The target is a DUF6894 domain-containing protein from Mesorhizobium: MARFFFDLTDNGTSFPDTEGTDLPSLEAAEDEAARALLEIARDNMPDGAYRQVVLHVHDGTSAPVFVVKVTFELMRNGSLPARSV

The starting antibody Fv, numbered sequentially along each chain, is: VH: EVQLVESGGGLVQPGGSLRLSCAASGFTIKYYYMNWVRQAPGKGLEWVGEIGNINDGDTTHYAESVKGRFTISRDDSKNSLYLQMNSLKTEDTAVYYCARLPRSPYESALHGRRPGPWGQGTTVTVSS VL: DIVMTQTPLSLSVTPGQPASISCKSSQSVLYKGGRSRLNWVLQKPGQSPQRLIYEVSNRDSGVPDRFSGSGSGTDFTLKISRVEAEDVGVYYCMQTLSGATFGQGTKLEIK

Predicted structure:
């Protein structure tokens, strides 16, 4: 068992998780993060032409254990963003 | 170790005023919808009102039975929620709970598996 | 305000037998085409309320799997497959789409 903290950002706006959740494994934390993120996407996207929601998952120490994200982006002809590396 | 503790209840006469406090620990209150819920003696639970999280502009909403008489506020520096009750009536006699009741998908997704904290309640008696 | 209506208001159940509680909302509690903001809350004698079920069918941590929620639209049901003595108390459905409003409560007693 370990305690994991699921800090959320939504287009840069922060919603820290100061409470945490006890889970049996890293795999359980990854499954929980993915489930939560997909629920947020289903319920909040689309909302405008761009929205990015990120879960920064950590164990209460200084470094994140993993990150999951979802990005919605509507691209129109003649306004497609430049490709990046 | 998430906790909500209400205080400020007591005996007050009809037409009087009282201010309830709710101290939160183990989470940062401004990121959550926070609520007041009351229960009259021998009766069911009745929602009193809410204050929205910082992302939703701290908007307040009230049950019709208290609208215009009660005001909810939050002090982020003290991690505390307040209920100002004015023009009190005998019908307002109840145990008052503060509660975290998630309303946004973010709150539900982050805390949907956790019991939302409810306080132990504080008793308000409005009697002549 | 969204009005929540529960039936029955009282249940007396033999231990080990099932129980079922109905909740109807006066209007949809569906959030942005996603999930319904319908919850079930238990208040045991002498205790503060505790949530059992959120978003219709999801059990809170530590809630036994004999509790299940179902429903859609405006009609929702809480079921207890095998009632135990510890299940006594008052059960409320609660919507959290627009404010938070409760049903009248259903008192569960053991025969």
């Amino acid at each position: 068992m370990a305690r994991f903290f699921f800090d959320l950002t939504d287009n840069g706006t922060s919603f820290p998780d100061t409470e945490g959740t006890d889970l049996p494994s890293l795999e359980a934390a990854e499954d929980e993060a993915a489930r939560a993120l997909l629920e947020i996407a289903r319920d909040n996207m689309p909302d405008g032409a761009y929205r990015q929601v990120v879960l920064h998952v950590h164990d209460g120490t200084s470094a994140p254990v993993f990150v999951v994200k979802v990005t919605f982006e509507l691209m129109r002809n003649g306004s497609l963003p430049a490709r990046s590396v | 170790e998430v906790q909500l503790v209400e205080s400020g209840g007591g005996l007050v006469q009809p037409g009087g005023s009282l201010r309830l406090s709710c101290a939160a620990s183990g989470f940062t209150i401004k990121y959550y919808y926070m609520n007041w819920v009351r229960q009259a003696p021998g009766k069911g639970l009745e929602w009193v009102g809410e204050i929205g999280n910082i992302n939703d502009g701290d908007t307040t909403h009230y049950a019709e039975s208290v609208k215009g008489r009660f005001t909810i506020s939050r002090d982020d520096s003290k991690n505390s929620l307040y209920l100002q009750m004015n023009s009190l009536k005998t019908e307002d006699t109840a145990v008052y709970y503060c509660a975290r009741l998630p309303r946004s998908p973010y709150e539900s997704a982050l805390h949907g598996r956790r019991p939302g904290p409810w306080g132990q309640g504080t008793t308000v008696t409005v009697s002549s | 305000d969204i009005v929540m209506t529960q039936t029955p208001l009282s249940l007396s159940v033999t231990p080990g037998q099932p129980a079922s509680i109905s909740c109807k909302s006066s209007q949809s509690v569906l959030y942005k085409g996603g999930r319904s903001r319908l919850n079930w809350v238990l208040q045991k004698p002498g205790q503060s309320p505790q949530r059992l079920i959120y978003e219709v069918s999801n059990r809170d941590s530590g809630v036994p799997d004999r509790f299940s929620g179902s429903g859609s639209g405006t009609d929702f049901t809480l079921k207890i497959s095998r009632v135990e003595a510890e299940d006594v108390g008052v059960y409320y459905c609660m919507q959290t789409l627009s404010g938070a409003t409760f049903g009248q409560g259903t008192k569960l007693e053991i025969k």

The site includes a hydrophobic patch (target Phe6, Leu8, Phe15, Ala36, Ile40), an acidic loop (Asp17, Glu19) and charged helical residues (Glu32, Arg35, Glu39, Arg42, Asp43). CDR-H3 supplies most contacts. All structures and binding changes here are computed, and none is confirmed by measurement.

The first candidate tries heavy-chain Tyr106 to Val with light-chain Arg35 to Glu; predicted binding holds about steady. The CDR-H3 tyrosine spans target Leu8, Phe15 and Ile40 and hydrogen-bonds to Asp10 and Arg51, whereas valine reaches only Ile40. Removing a positive charge near target Arg42 may compensate. The start remains the working design.

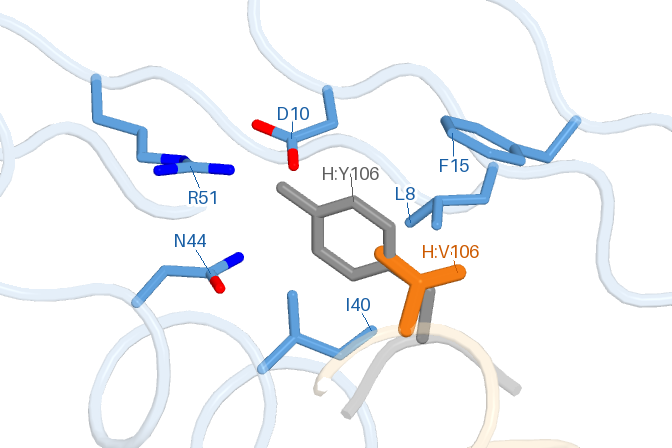
Heavy-chain Tyr106 (gray) to Val (orange), with target residues including Leu8, Asp10, Phe15 and Ile40 in blue. Only one of the repeated predictions is pictured each time, with dashes for its possible hydrogen bonds; only those that persist from model to model count as bonds in the text.

With heavy-chain Pro105 to Leu and Arg114 to His, modelled binding is roughly preserved. In CDR-H3, histidine gives up salt bridges to target Asp17 and Glu19, while leucine adds contact with target Ile40, possibly offsetting the loss. Neither is kept.

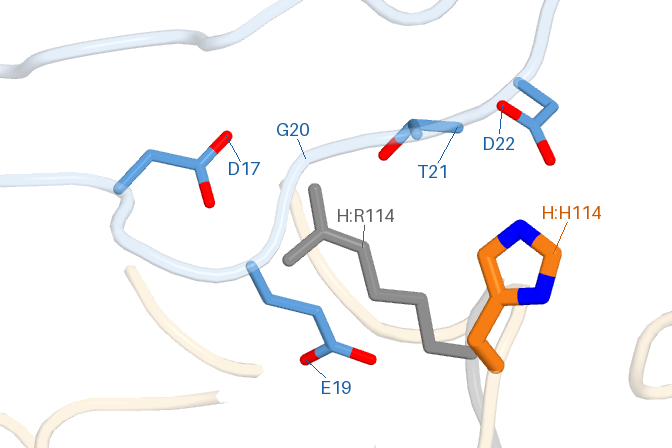
Heavy-chain Arg114 to His, beside target Asp17, Glu19 and Thr21.

After heavy-chain Leu110 to Phe and light-chain Gly34 to Arg, predicted affinity is higher. The CDR-H3 leucine rests on target Phe6; the larger ring also reaches Glu32 and Ala36, plausibly filling the space better. The CDR-L1 arginine lies against target Arg42 despite their like charges. Both substitutions enter the working design and share the credit.

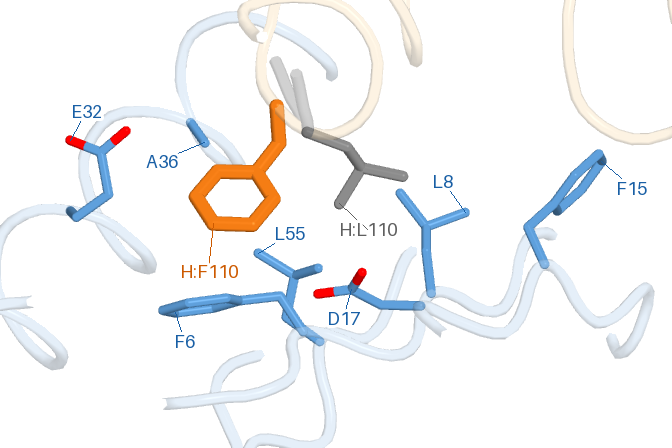
Heavy-chain Leu110 to Phe, among target Phe6, Glu32 and Ala36.

Trying heavy-chain Tyr31 to Arg with Asn55 to His lowers predicted binding. In CDR-H1, arginine gains a hydrogen bond to the backbone of target Phe15 but loses tyrosine's contact with Pro16. Position 55, in CDR-H2, touches Phe15 either way. Some CDR-H3 packing also disappears, which may add to the cost. The pair is dropped.

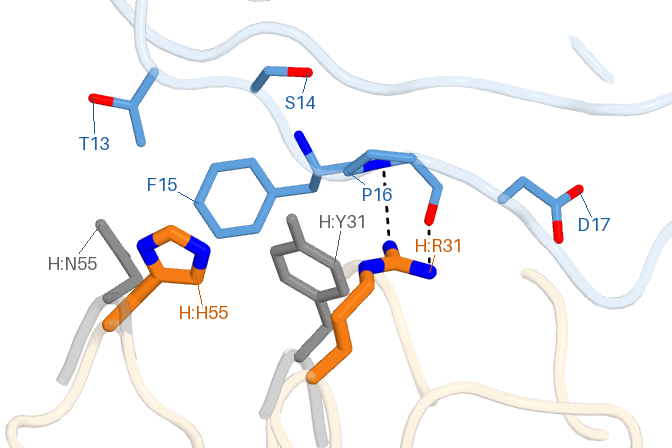
Heavy-chain Tyr31 to Arg and Asn55 to His, along target Thr13 through Asp17.

In the candidate with heavy-chain Arg113 to Glu and light-chain Lys32 to Leu, modelled binding is greatly diminished. The CDR-H3 glutamate pairs with target Arg35, but forfeits a salt bridge to Glu39 and sits near Glu32. Leucine loses lysine's hydrogen bond to the backbone of target Asp43. Removing two positive charges probably suits this largely acidic surface poorly, and neither substitution stays.

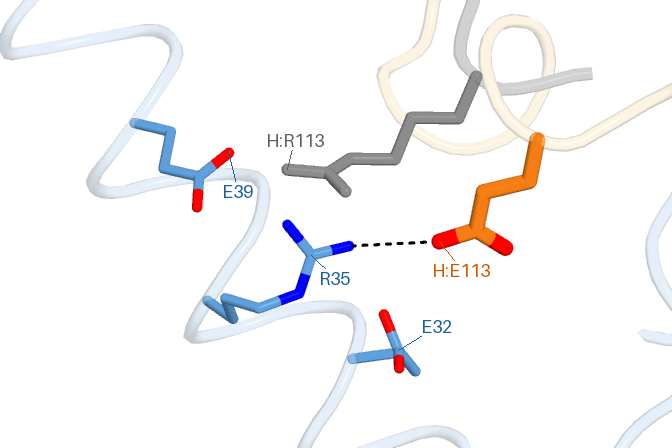
Heavy-chain Arg113 to Glu, near target Glu32, Arg35 and Glu39.

After heavy-chain Tyr31 to Asp and His111 to Tyr, expected affinity is lower. Aspartate abandons the packing against target Phe15 and Pro16, which seem to prefer a ring to a charge. Histidine 111 in CDR-H3 rests on target Asp17, which its replacement only grazes. The working design stands.

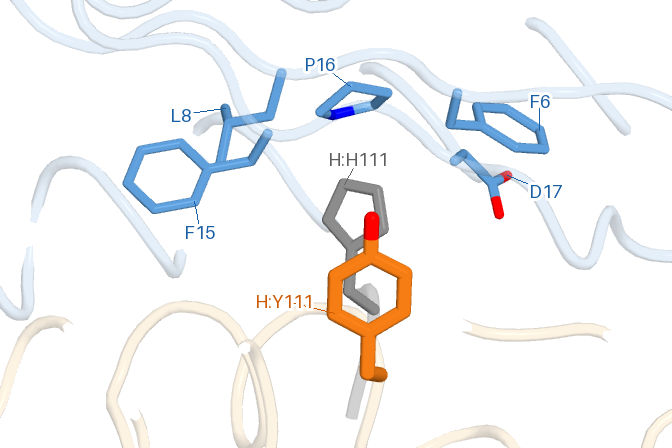
Heavy-chain His111 to Tyr, near target Phe6, Phe15, Pro16 and Asp17.

Another candidate tries heavy-chain Ala109 to Asn with light-chain Tyr31 to Asp; computed binding drops. The polar asparagine loses alanine's contact with target Ile40. The aspartate loses tyrosine's contact with target Asp43, perhaps through repulsion. Both are set aside.

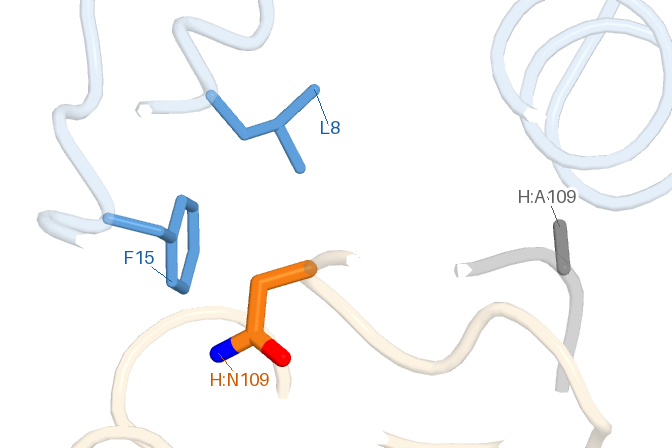
Heavy-chain Ala109 to Asn, near target Leu8 and Phe15, with the old binder laid onto the new pose.

With heavy-chain Ala109 to Glu and Arg113 to Trp, predicted binding is diminished. Glutamate finds no stable partner in place of target Ile40, and tryptophan merely brushes the helix, without the salt bridge to target Glu39. Bulk apparently cannot replace those interactions, and the pair is discarded.

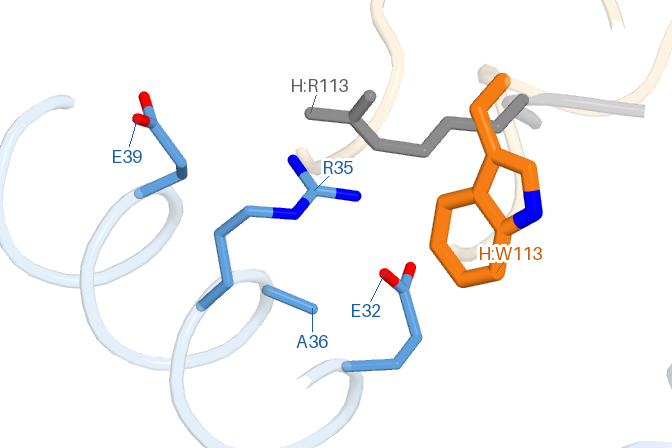
Heavy-chain Arg113 to Trp, beside target Glu32, Arg35, Ala36 and Glu39.

After heavy-chain Asn55 to His and Ala109 to Val, modelled affinity is about the same. Valine, still small and nonpolar, keeps target Ile40 and adds Ala36. Histidine adds contact with target Thr13 and a hydrogen bond to the Ser14 backbone. Extra contacts need not improve a design, and neither substitution is kept.

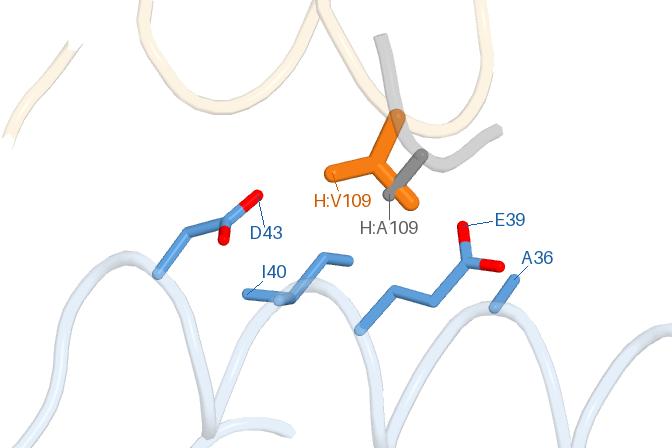
Heavy-chain Ala109 to Val, beside target Ala36 and Ile40.

Trying heavy-chain Pro105 to Ile with Gly116 to Asp raises predicted binding. Proline here touches only target Asn44, whereas isoleucine lies along Glu39, Ile40 and Asp43. The heavy-chain Ala109 backbone also gains a hydrogen bond to target Arg35. Position 116 has no lasting target contact before or after, so any effect is probably indirect. Both are carried forward.

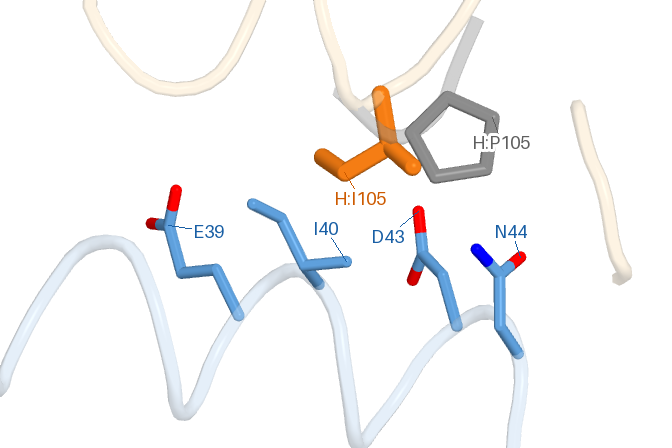
Heavy-chain Pro105 to Ile, against target Glu39, Ile40, Asp43 and Asn44.

With heavy-chain Arg100 to Asn and Ala109 to Trp, computed binding is sharply diminished. This candidate cannot be placed reliably on the target, so its contacts are unknown. Asparagine cannot reproduce the salt bridge to target Glu19, and tryptophan may be too large for alanine's place against target Ala36 and Ile40. Neither is retained.

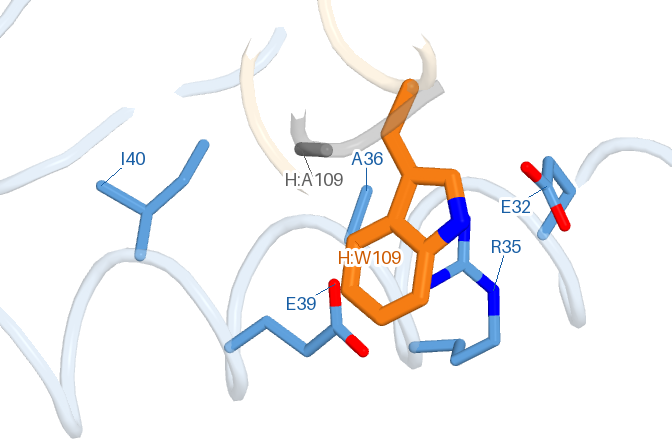
Heavy-chain Ala109 to Trp, laid onto the earlier pose near target Arg35, Ala36 and Ile40.

After heavy-chain Phe110 to Leu and light-chain Arg34 to Gly, predicted affinity is far lower. Leucine keeps target Phe6 and Ala36 and trades Glu32 for Leu55. Glycine loses both the packing against target Arg42 and a salt bridge that arginine now makes with Asp43. This reversal supports the value of the pair without separating its members, so both stay as they were.

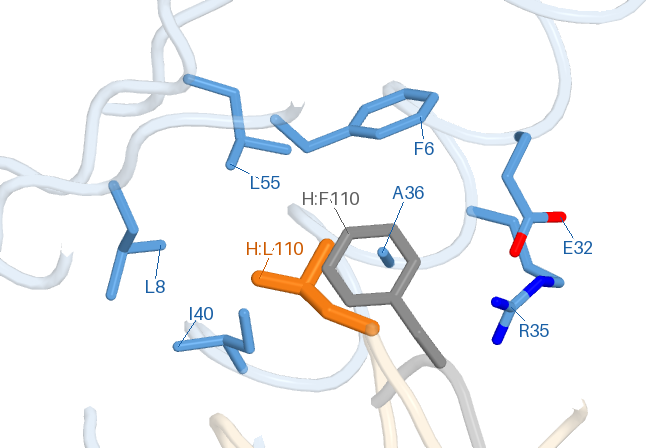
Heavy-chain Phe110 to Leu, among target Phe6, Glu32, Ala36 and Leu55.

The next candidate tries heavy-chain Phe27 to Tyr with Tyr106 to Ile; modelled binding drops. The new CDR-H1 tyrosine meets target Glu19. Isoleucine keeps target Leu8 and Phe15 but loses Ile40 and hydrogen bonds to Asp10, Asn44 and Arg51. Those losses may matter, although valine was tolerated here alongside a different substitution. The working design is unchanged.

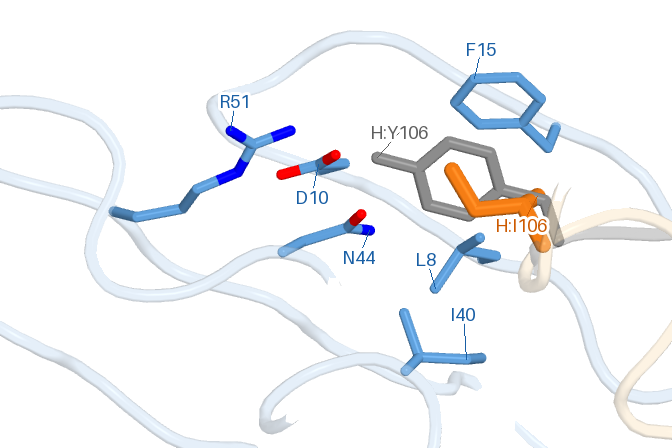
Heavy-chain Tyr106 to Ile, among target Leu8, Asp10, Phe15, Ile40 and Arg51.

With heavy-chain Ile105 to Pro and light-chain Ser36 to Thr, predicted binding is enhanced. Proline retains target Ile40 and Asp43 and exchanges Glu39 for Asn44, while light-chain position 36 has no consistent target contact either way. Heavy-chain Tyr106 and Arg114 gain hydrogen bonds to the target backbone at Phe6 and Gly20, respectively, though Tyr106 leaves Asp10 and Phe15. The contacts do not clearly explain the gain, especially as proline's removal was part of an earlier one. Both substitutions are adopted.

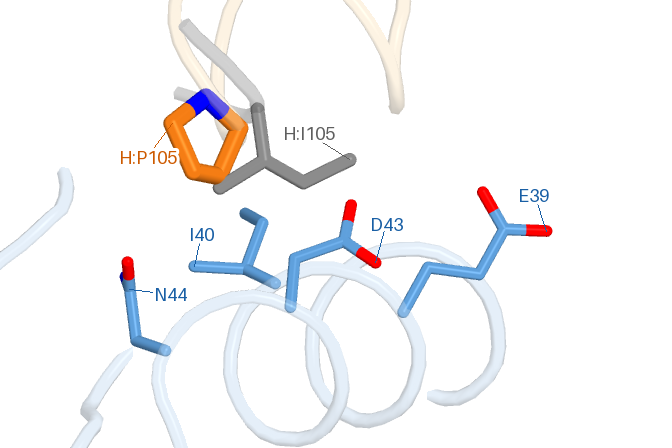
Heavy-chain Ile105 to Pro, against target Glu39, Ile40, Asp43 and Asn44.

After heavy-chain Tyr31 to Phe and Arg114 to Met, expected affinity is much lower, and no dependable structure of the complex emerges. Phenylalanine keeps the ring that met target Phe15 and Pro16, but methionine cannot form salt bridges with Asp17 and Glu19. That explanation is tentative, because histidine at 114 was tolerated in another pairing. Neither is kept.

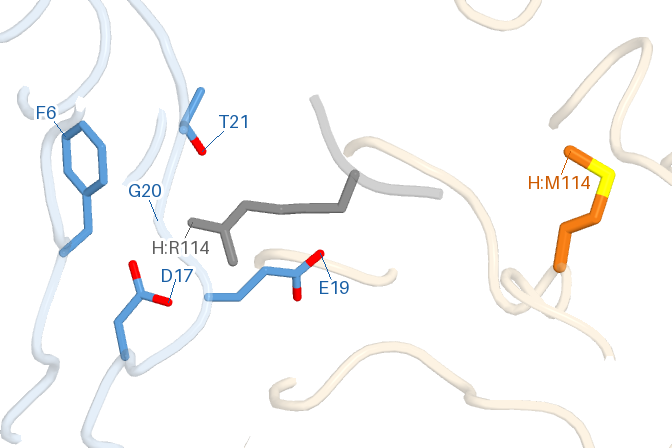
Heavy-chain Arg114 to Met, laid onto the earlier pose near target Asp17, Glu19 and Thr21.

The best design carries heavy-chain Phe110 and Asp116 with light-chain Arg34 and Thr36, and is predicted to bind far better than the start: VH: EVQLVESGGGLVQPGGSLRLSCAASGFTIKYYYMNWVRQAPGKGLEWVGEIGNINDGDTTHYAESVKGRFTISRDDSKNSLYLQMNSLKTEDTAVYYCARLPRSPYESAFHGRRPDPWGQGTTVTVSS VL: DIVMTQTPLSLSVTPGQPASISCKSSQSVLYKGRRTRLNWVLQKPGQSPQRLIYEVSNRDSGVPDRFSGSGSGTDFTLKISRVEAEDVGVYYCMQTLSGATFGQGTKLEIK

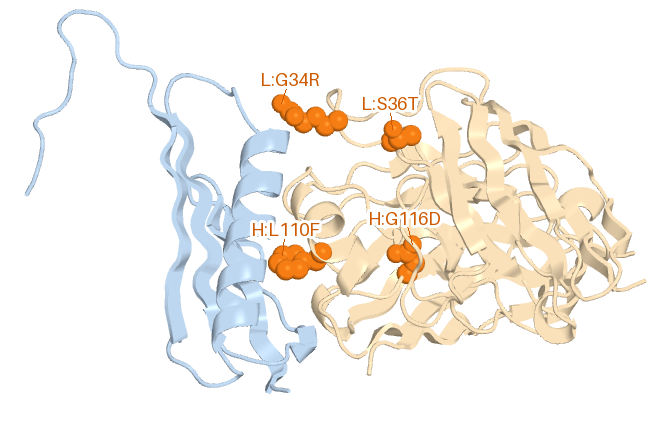
The final complex, with the target pale blue, the binder pale orange and side chains that differ from the start as orange spheres.

For this target, the predictions favor a CDR-H3 that covers the hydrophobic patch, with positive charges around it. On the heavy chain, that means aromatic residues at 106 and 110, a small nonpolar residue at 109, and CDR-H1 Tyr31 against target Phe15 and Pro16. Heavy-chain Arg100 and Arg114 serve the acidic loop, while heavy-chain Arg113 and light-chain Lys32 and Arg34 face the charged helical surface. Heavy-chain position 105 accepts proline, leucine or isoleucine.

The predictions disfavor candidates with polar or bulky residues at heavy-chain 109, a charge at position 31 of either antibody chain, or no arginine at heavy-chain 113. Because every substitution comes paired with another, each of these preferences remains an inference.